Biochemist: The target is a copper ion binding protein from Granulicatella: MIKEFKVEGLKCSGCAKAVENAVSAVEGVEKASVDFEAKKLTVEFLQDKAEEQKIIEAVSKAGYQAELA

The starting antibody Fv, numbered sequentially along each chain, is: VH: EVQLVESGGGLVQPGGSLRLSCAASGFTSRSPFIHWVRQAPGKGLEWVASIAPLQGITSYADSVKGRFTISADTSKNTAYLQMNSLRAEDTAVYYCARDEFGTNPGGDSSGSYIAYWGQGTLVTVSS VL: DIQMTQSPSSLSASVGDRVTITCRASQSISSYLAWYQQKPGKAPKLLIYSASNLQSGVPSRFSGSRSGTDFTLTISSLQPEDFATYYCQQDRSFPFTFGQGTKVEIK

In silico complex, binder last:
């Protein structure tokens, strides 16, 4: 499953990397990639192990904000 | 009531150092950044530095890189600006500022933006 | 770095006038633009965020708009308390950059 999220609070590439790291640590996430210029997070995950709400929560815990695009 | 209070400004000689503090209170949500923005007498606003306190990510204006250090102590809800090798052109009122996330549900970028400012603290660098 | 070119640098107006202030970004910043009001001796106050959203507690006579990289702050009917300096600021990415300011004075 591949989903895209709009991410707010990204002001630099280091912020983008922090979000990627936080989302990559969620159980069932296989790949997380942030396009800093588009402010967009793309997540590939296993549907039976991960869900969109857990991804949103991980971004929130990192100090940013995500919503499904 | 949300509040940001700066302290630590004063008169210092060129080449000297000062440490500014910004105490935050009343905030119930996280924000990605705390900022310092300065204003020289009679001049406009200039961004100086920012910190994302959860990750420790910092960013600096070119005019202060290598001389200023922003830091945060989340247990005290306080950010700091350590200013070394001060120059006359650093003379300014220094504002502490904090982001808020927008609440626009329409899909437009609402972003995070500076919503809260302290009263400012004056730094004068003069012989 | 993203440069913000604000115009005019000053203007004179009467109470009741419609006032417009413009900013141009040197590159695309989407809608990551804020407008601030500053009175002498005071901190800046946020008026508009994300180019067009009115901050809570700000009078509805203030509005913001975007056309590409051109941004406009409008005061529909100037009031005595609106005589101040106004700044735009891009908040898309560091380094944050401000326009030079527009001083609005009594005619």
């Amino acid at each position: 499953m591949i989903k895209e999220f709009k991410v707010e609070g990204l002001k630099c590439s280091g912020c983008a990397k922090a979000v990627e790291n936080a989302v990559s640590a969620v159980e069932g996430v296989e790949k997380a990639s942030v396009d800093f210029e588009a402010k967009k997070l793309t997540v590939e995950f296993l549907q039976d192990k991960a869900e969109e709400q857990k991804i949103i929560e991980a971004v929130s815990k990192a100090g940013y904000q995500a919503e499904l695009a | 009531e949300v509040q940001l209070v700066e302290s630590g400004g004063g008169l210092v000689q060129p080449g000297g150092s000062l440490r500014l503090s910004c105490a935050a209170s009343g905030f119930t949500s996280r924000s990605p950044f705390i900022h310092w923005v300065r204003q020289a007498p009679g001049k406009g606003l200039e961004w100086v530095a920012s910190i994302a306190p959860l990750q420790g990510i910092t960013s600096y204006a070119d005019s202060v890189k290598g001389r200023f250090t922003i830091s945060a102590d989340t247990s005290k809800n306080t950010a700091y600006l350590q200013m070394n090798s001060l120059r006359a052109e650093d003379t300014a009122v220094y504002y502490c500022a904090r982001d808020e996330f927008g609440t626009n549900p329409g899909g437009d970028s609402s972003g995070s933006y500076i919503a809260y400012w302290g009263q400012g603290t004056l730094v004068t660098v003069s012989s | 770095d993203i440069q913000m070119t604000q115009s005019p640098s000053s203007l004179s107006a009467s109470v009741g006038d419609r006032v417009t202030i413009t900013c141009r970004a040197s590159q695309s910043i989407s809608s990551y633009l804020a407008w601030y009001q500053q009175k002498p001796g005071k901190a800046p106050k946020l008026l508009i965020y994300s180019a067009s959203n009115l901050q809570s507690g700000v009078p509805s006579r203030f509005s913001g708009s975007r056309s590409g990289t051109d941004f406009t702050l409008t005061i529909s009917s100037l009031q005595p308390e609106d005589f101040a300096t106004y700044y735009c600021q891009q908040d898309r990415s560091f380094p944050f950059t401000f326009g030079q300011g527009t001083k609005v004075e009594i005619k």

How does it sit?

Structural biologist: All structures and outcomes here are computed predictions, untested by experiment. Target K11 lies against heavy-chain F33 and light-chain F94 and F96, with hydrogen bonds to the antibody backbone. Heavy-chain F101 rests on target E8, Y64 and Q65, while light-chain R92 forms a salt bridge with target E37.

Biochemist: What does heavy-chain Q55D+G111D do?

Structural biologist: The modelled interface deteriorates sharply. Originally, Q55 hydrogen-bonds to target Y64 and the A62 backbone, and G111's backbone bonds to target E8. The mutant cannot be placed reliably. Aspartate might repel E8, but either edit could be responsible.

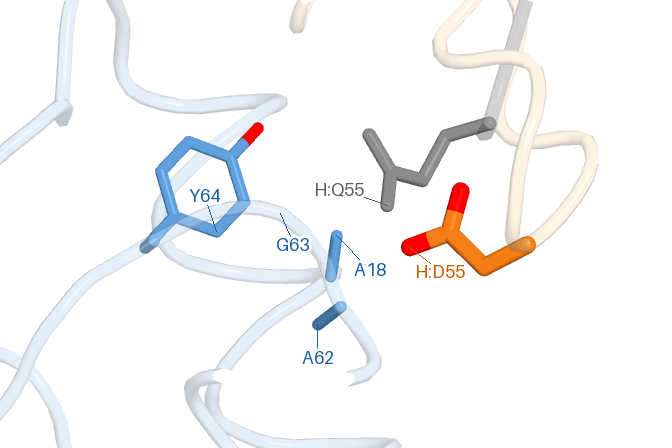
Heavy-chain Q55D is shown near target A18, A62 and Y64, with the old side chain gray, the new orange and target residues blue. Dashes in these pictures mark polar contacts in a single prediction; a bond that most other predictions lack is treated as absent in the text.

Biochemist: And heavy-chain F101H+S110D?

Structural biologist: That is predicted to be very harmful. F101 covers target E8, Y64 and Q65, and S110 grazes E8. No dependable pose emerges, perhaps because histidine offers less nonpolar surface or aspartate brings like charges together.

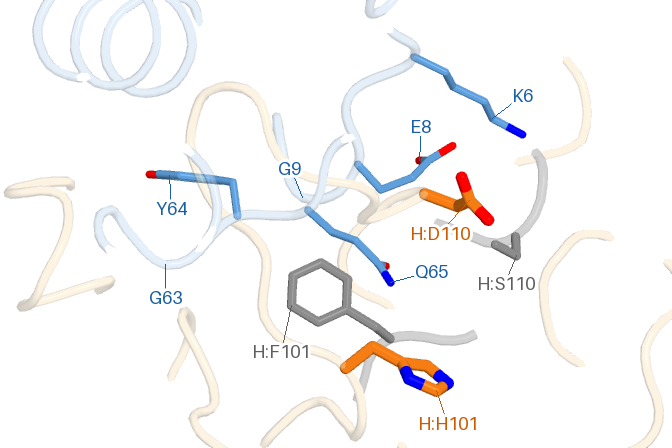
Heavy-chain F101H+S110D is overlaid on the earlier pose near target E8, Y64 and Q65.

Biochemist: What about heavy-chain S109E+G111P?

Structural biologist: Predicted affinity decreases greatly. S109 skims target K6 and E8, and G111 bonds to E8 through its backbone. The new contacts are uncertain, but proline lacks a backbone amide hydrogen to donate, and glutamate may repel E8.

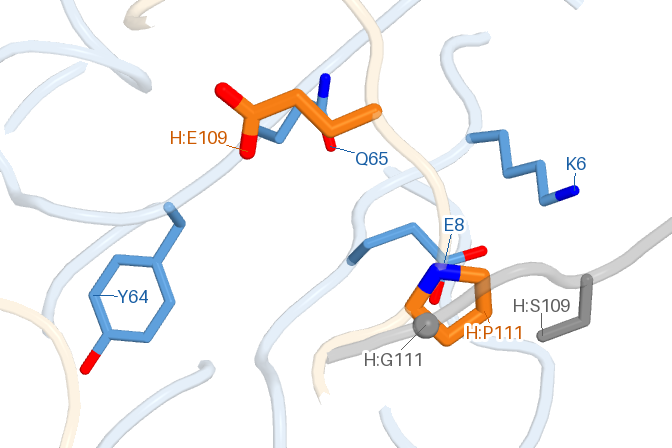
Heavy-chain S109E+G111P is overlaid on the earlier pose near target K6 and E8.

Biochemist: How does heavy-chain F33D+Q55Y fare?

Structural biologist: The modelled interaction gets much weaker, with no trustworthy placement. The edits remove the ring lying against target K11 and C15 and put a bulkier residue beside target A18. Lost packing and crowding are both plausible.

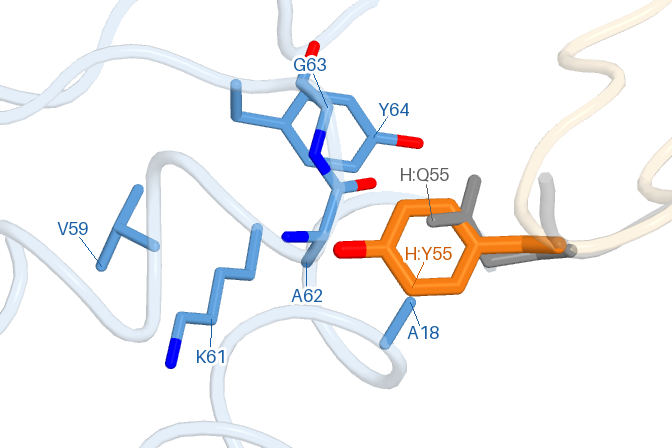
Heavy-chain Q55Y is overlaid on the earlier pose near target A18, A62 and Y64.

Biochemist: And heavy-chain I34M + light-chain S93Q?

Structural biologist: This mutant is predicted to be beneficial and becomes the current lead. Neither residue at position 34 touches the target consistently, and Q93 rests on target F36 just as serine does. The contacts don't explain the gain.

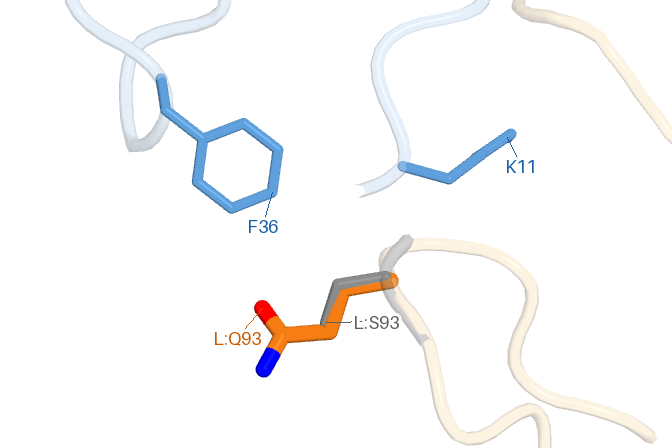
Light-chain S93Q is shown with target K11 and F36.

Biochemist: What happens with heavy-chain R30L+F33K?

Structural biologist: It is predicted to be strongly deleterious. In the current lead, R30 hydrogen-bonds to the backbone of target S60 and K61, which leucine's side chain cannot do. Lysine replaces the ring beside target K11 with a potentially repulsive charge, though the mutant's pose is unresolved.

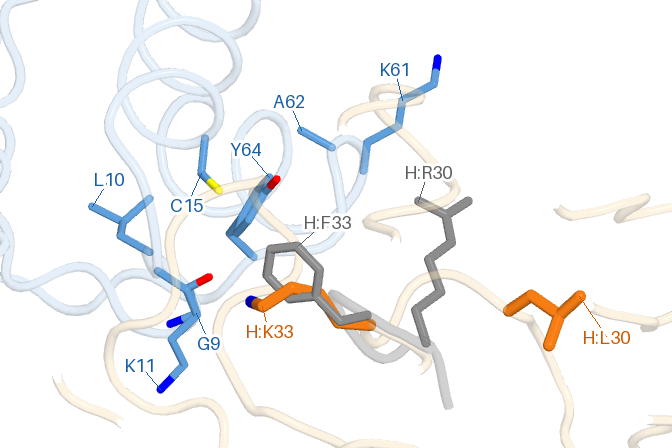
Heavy-chain R30L+F33K is overlaid on the earlier pose near target K11, C15 and K61.

Biochemist: What about heavy-chain P53S + light-chain F96Y?

Structural biologist: The modelled interface improves, making this the current lead. Position 53 has no consistent target contact before or after, and Y96 preserves the ring against target K11. Heavy-chain R30 loses its bond to the target K61 backbone. Tyrosine's hydroxyl may suit the lysine, or serine may relax its loop; the effects aren't separable.

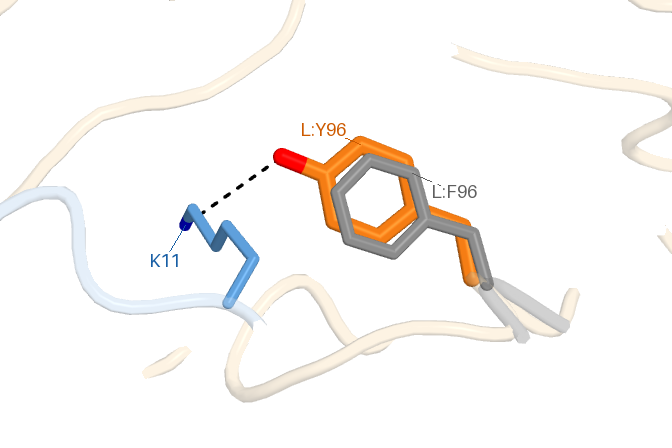
Light-chain F96Y is shown with target K11.

Biochemist: And heavy-chain G107N+D108I?

Structural biologist: Predicted affinity decreases steeply. G107 brushes target E67, and D108 sits near that same acid. Removing the repulsion sounds attractive, yet no credible pose results. The loop may depend on glycine's flexibility or aspartate's polarity.

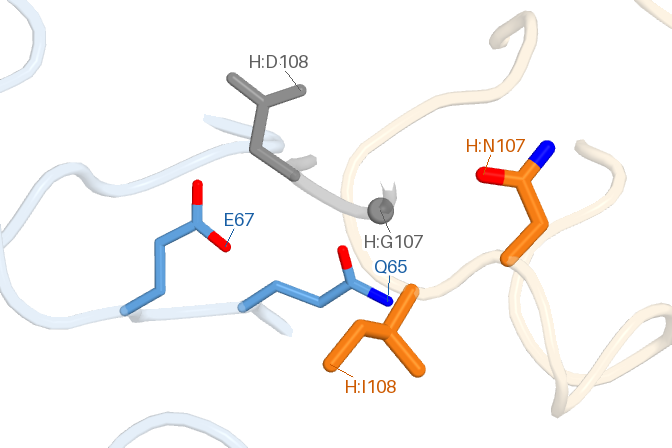
Heavy-chain G107N+D108I is overlaid on the earlier pose near target Q65 and E67.

Biochemist: How about heavy-chain P32K+D99Y?

Structural biologist: The pair is predicted to be very harmful. P32 only grazes target G63, as D99 does target K11, and the mutant's placement is unclear. Losing proline's rigidity, or exchanging an acid near K11 for a bulky ring, could account for it.

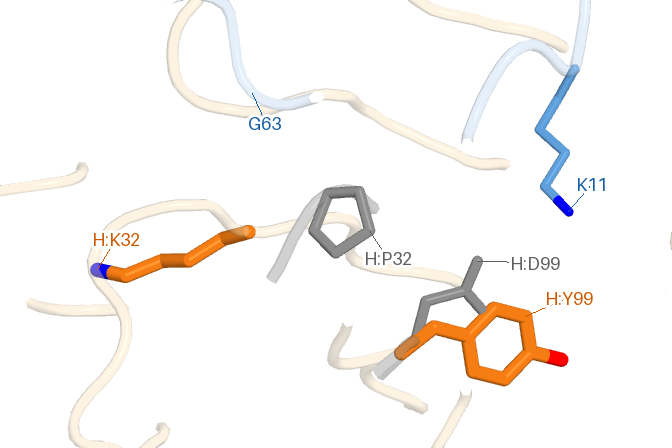
Heavy-chain P32K+D99Y is overlaid on the earlier pose near target K11 and G63.

Biochemist: What does heavy-chain A52F + light-chain Q93L do?

Structural biologist: The modelled interface deteriorates markedly. Where A52 hardly reaches target Y64, F52 presses against it and target G63. L93 keeps the contact with target F36 and adds K11. However, heavy-chain L54 loses its packing against target A62, so the added bulk may disturb the neighboring fit.

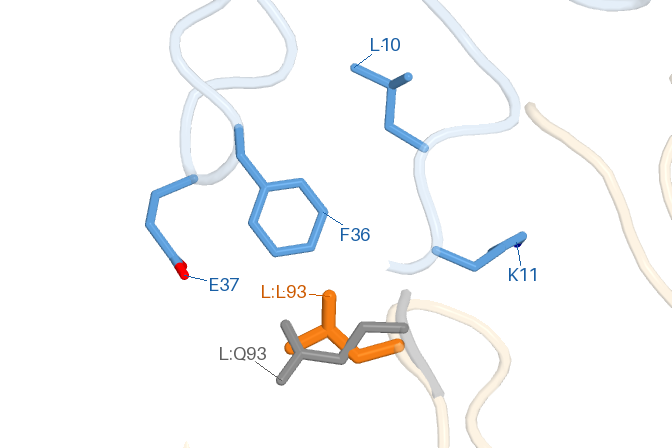
Light-chain Q93L is shown with target K11 and F36.

Biochemist: And heavy-chain F33D + light-chain F94V?

Structural biologist: The modelled interaction gets far weaker, leaving no reliable pose. Both original rings flank target K11, and neither replacement offers as broad a surface. Every mutant replacing F33 fares badly, suggesting that its ring matters, although each carries a second edit.

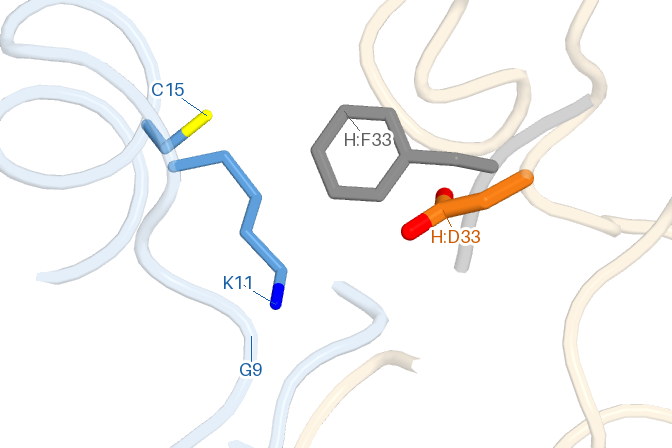
Heavy-chain F33D is overlaid on the earlier pose near target G9, K11 and C15.

Biochemist: What about heavy-chain D108V + light-chain Y32R?

Structural biologist: That is predicted to be highly deleterious. Y32 packs against and hydrogen-bonds to target E8, whereas R32 puts a positive charge near target K11, probably repelling it. V108 removes the like charge beside target E67 but scarcely touches it. Heavy-chain S109 and S112 lose backbone bonds to target E67 and K11, respectively.

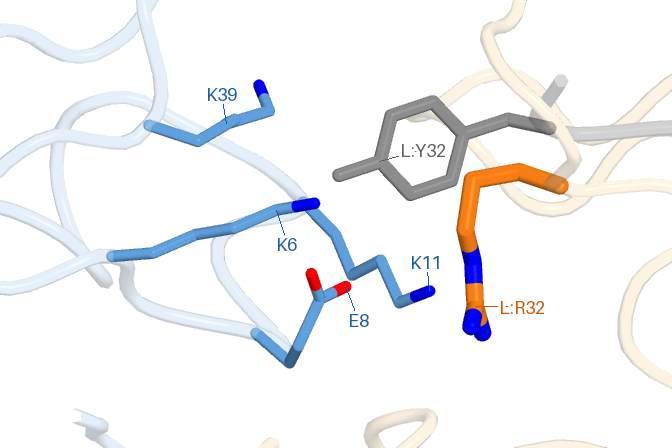
Light-chain Y32R is shown with target E8, K11 and K39.

Biochemist: How does heavy-chain D108T + light-chain Y96P fare?

Structural biologist: Predicted affinity decreases sharply, and the new contacts can't be established. Proline removes the ring against target K11 and may distort its loop. Again, removing the acid near target E67 fails to rescue a mutant.

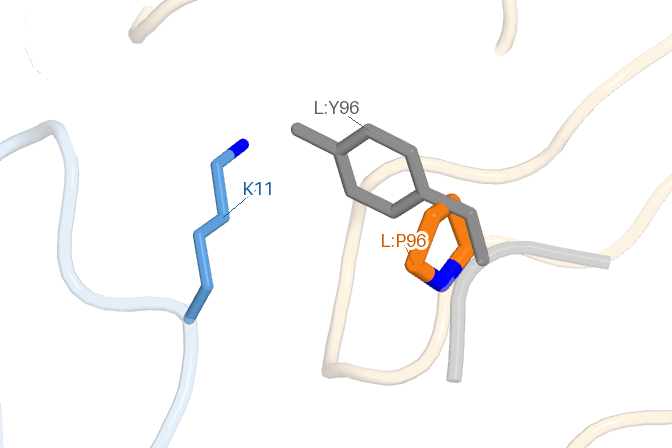
Light-chain Y96P is overlaid on the earlier pose near target K11.

Biochemist: And light-chain Y32F+Y96K?

Structural biologist: The modelled interface deteriorates severely. Phenylalanine lacks the hydroxyl for bonding to target E8, while lysine substitutes a like charge for the ring beside target K11. Without a convincing pose, repulsion remains an inference.

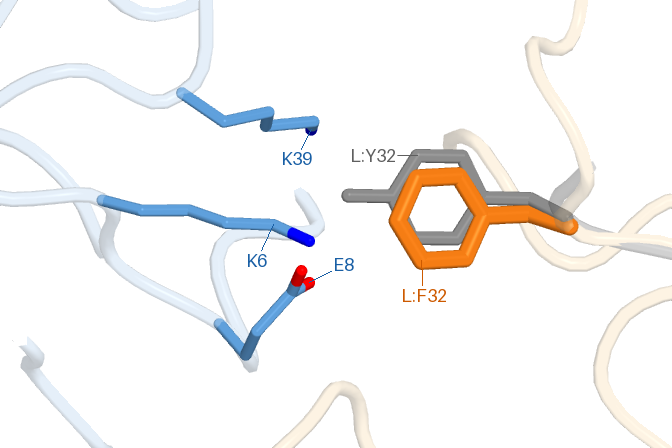
Light-chain Y32F is overlaid on the earlier pose near target K6, E8 and K39.

Biochemist: What happens with heavy-chain D99E + light-chain Y32M?

Structural biologist: Predicted affinity increases, and this becomes the current lead. Glutamate, one carbon longer, forms a salt bridge with target K11, which aspartate hardly reaches. M32 lies against target K39, giving up tyrosine's contacts with target E8. Heavy-chain S109 gains hydrogen bonds to target K6 and E8, and heavy-chain G111 a backbone bond to E8. The salt bridge is a plausible contributor, though neither edit is isolated.

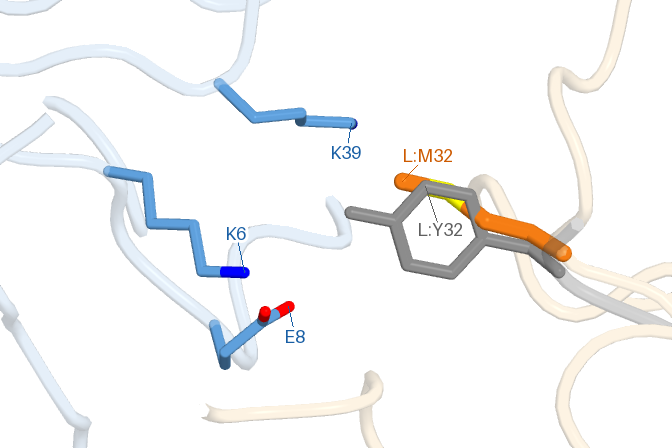
Light-chain Y32M is shown with target K6, E8 and K39.

Biochemist: And heavy-chain I57K+S110L?

Structural biologist: The modelled interaction gets much weaker. I57 lightly touches target C12, G14, C15, A18 and Y64, while K57 settles only against G14. L110 loses serine's glancing contact with target E8, and neighboring S109 loses its bonds to target K6 and E67. Lysine may suit that uncharged patch poorly, or leucine may shift its loop.

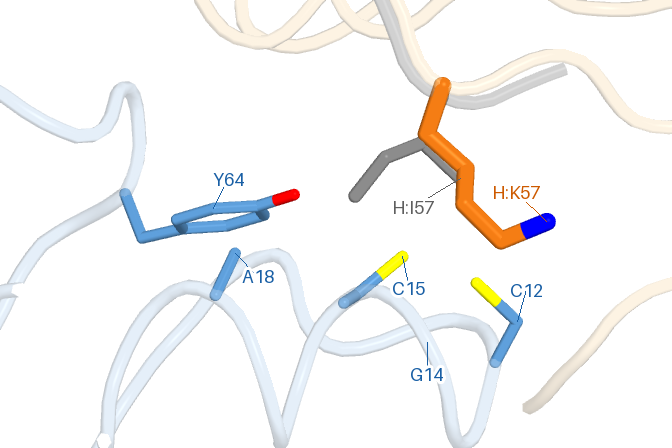
Heavy-chain I57K is shown with target C12, G14, C15, A18 and Y64.

Biochemist: Which design comes out best overall?

Structural biologist: The one carrying heavy-chain I34M+P53S+D99E and light-chain Y32M+S93Q+F96Y, whose confidently modelled interface improves greatly on the start: VH: EVQLVESGGGLVQPGGSLRLSCAASGFTSRSPFMHWVRQAPGKGLEWVASIASLQGITSYADSVKGRFTISADTSKNTAYLQMNSLRAEDTAVYYCAREEFGTNPGGDSSGSYIAYWGQGTLVTVSS VL: DIQMTQSPSSLSASVGDRVTITCRASQSISSMLAWYQQKPGKAPKLLIYSASNLQSGVPSRFSGSRSGTDFTLTISSLQPEDFATYYCQQDRQFPYTFGQGTKVEIK

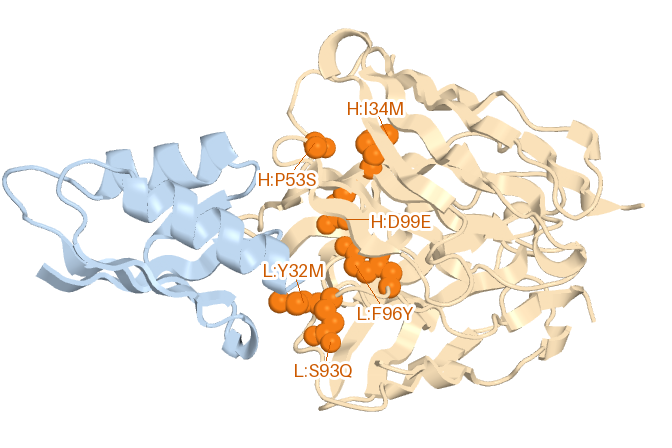
The final complex shows the target in pale blue and the binder in pale orange, with side chains changed from the start as orange spheres.

Biochemist: So what does this target want from a binder?

Structural biologist: The predictions favor surrounding target K11 with aromatic rings, from heavy-chain F33 and light-chain F94 and Y96, plus an acid long enough to reach it, heavy-chain E99. In the final model, Y96 also hydrogen-bonds to that lysine.

They favor heavy-chain F101 over target Y64 and Q65, and small residues at heavy-chain 109 to 112, a stretch that bonds to target K6, E8, K11 and E67. Light-chain R92 supplies a positive charge for target E37, while light-chain Q93 and M32 lay flexible, uncharged side chains against target F36 and K39.

They disfavor positive charges beside target K11, new acids beside target E8, proline in the contacting loops at heavy-chain 111 or light-chain 96, and replacing heavy-chain D108 merely because it faces another acid. Since the edits all come in pairs, each single-position preference remains an inference.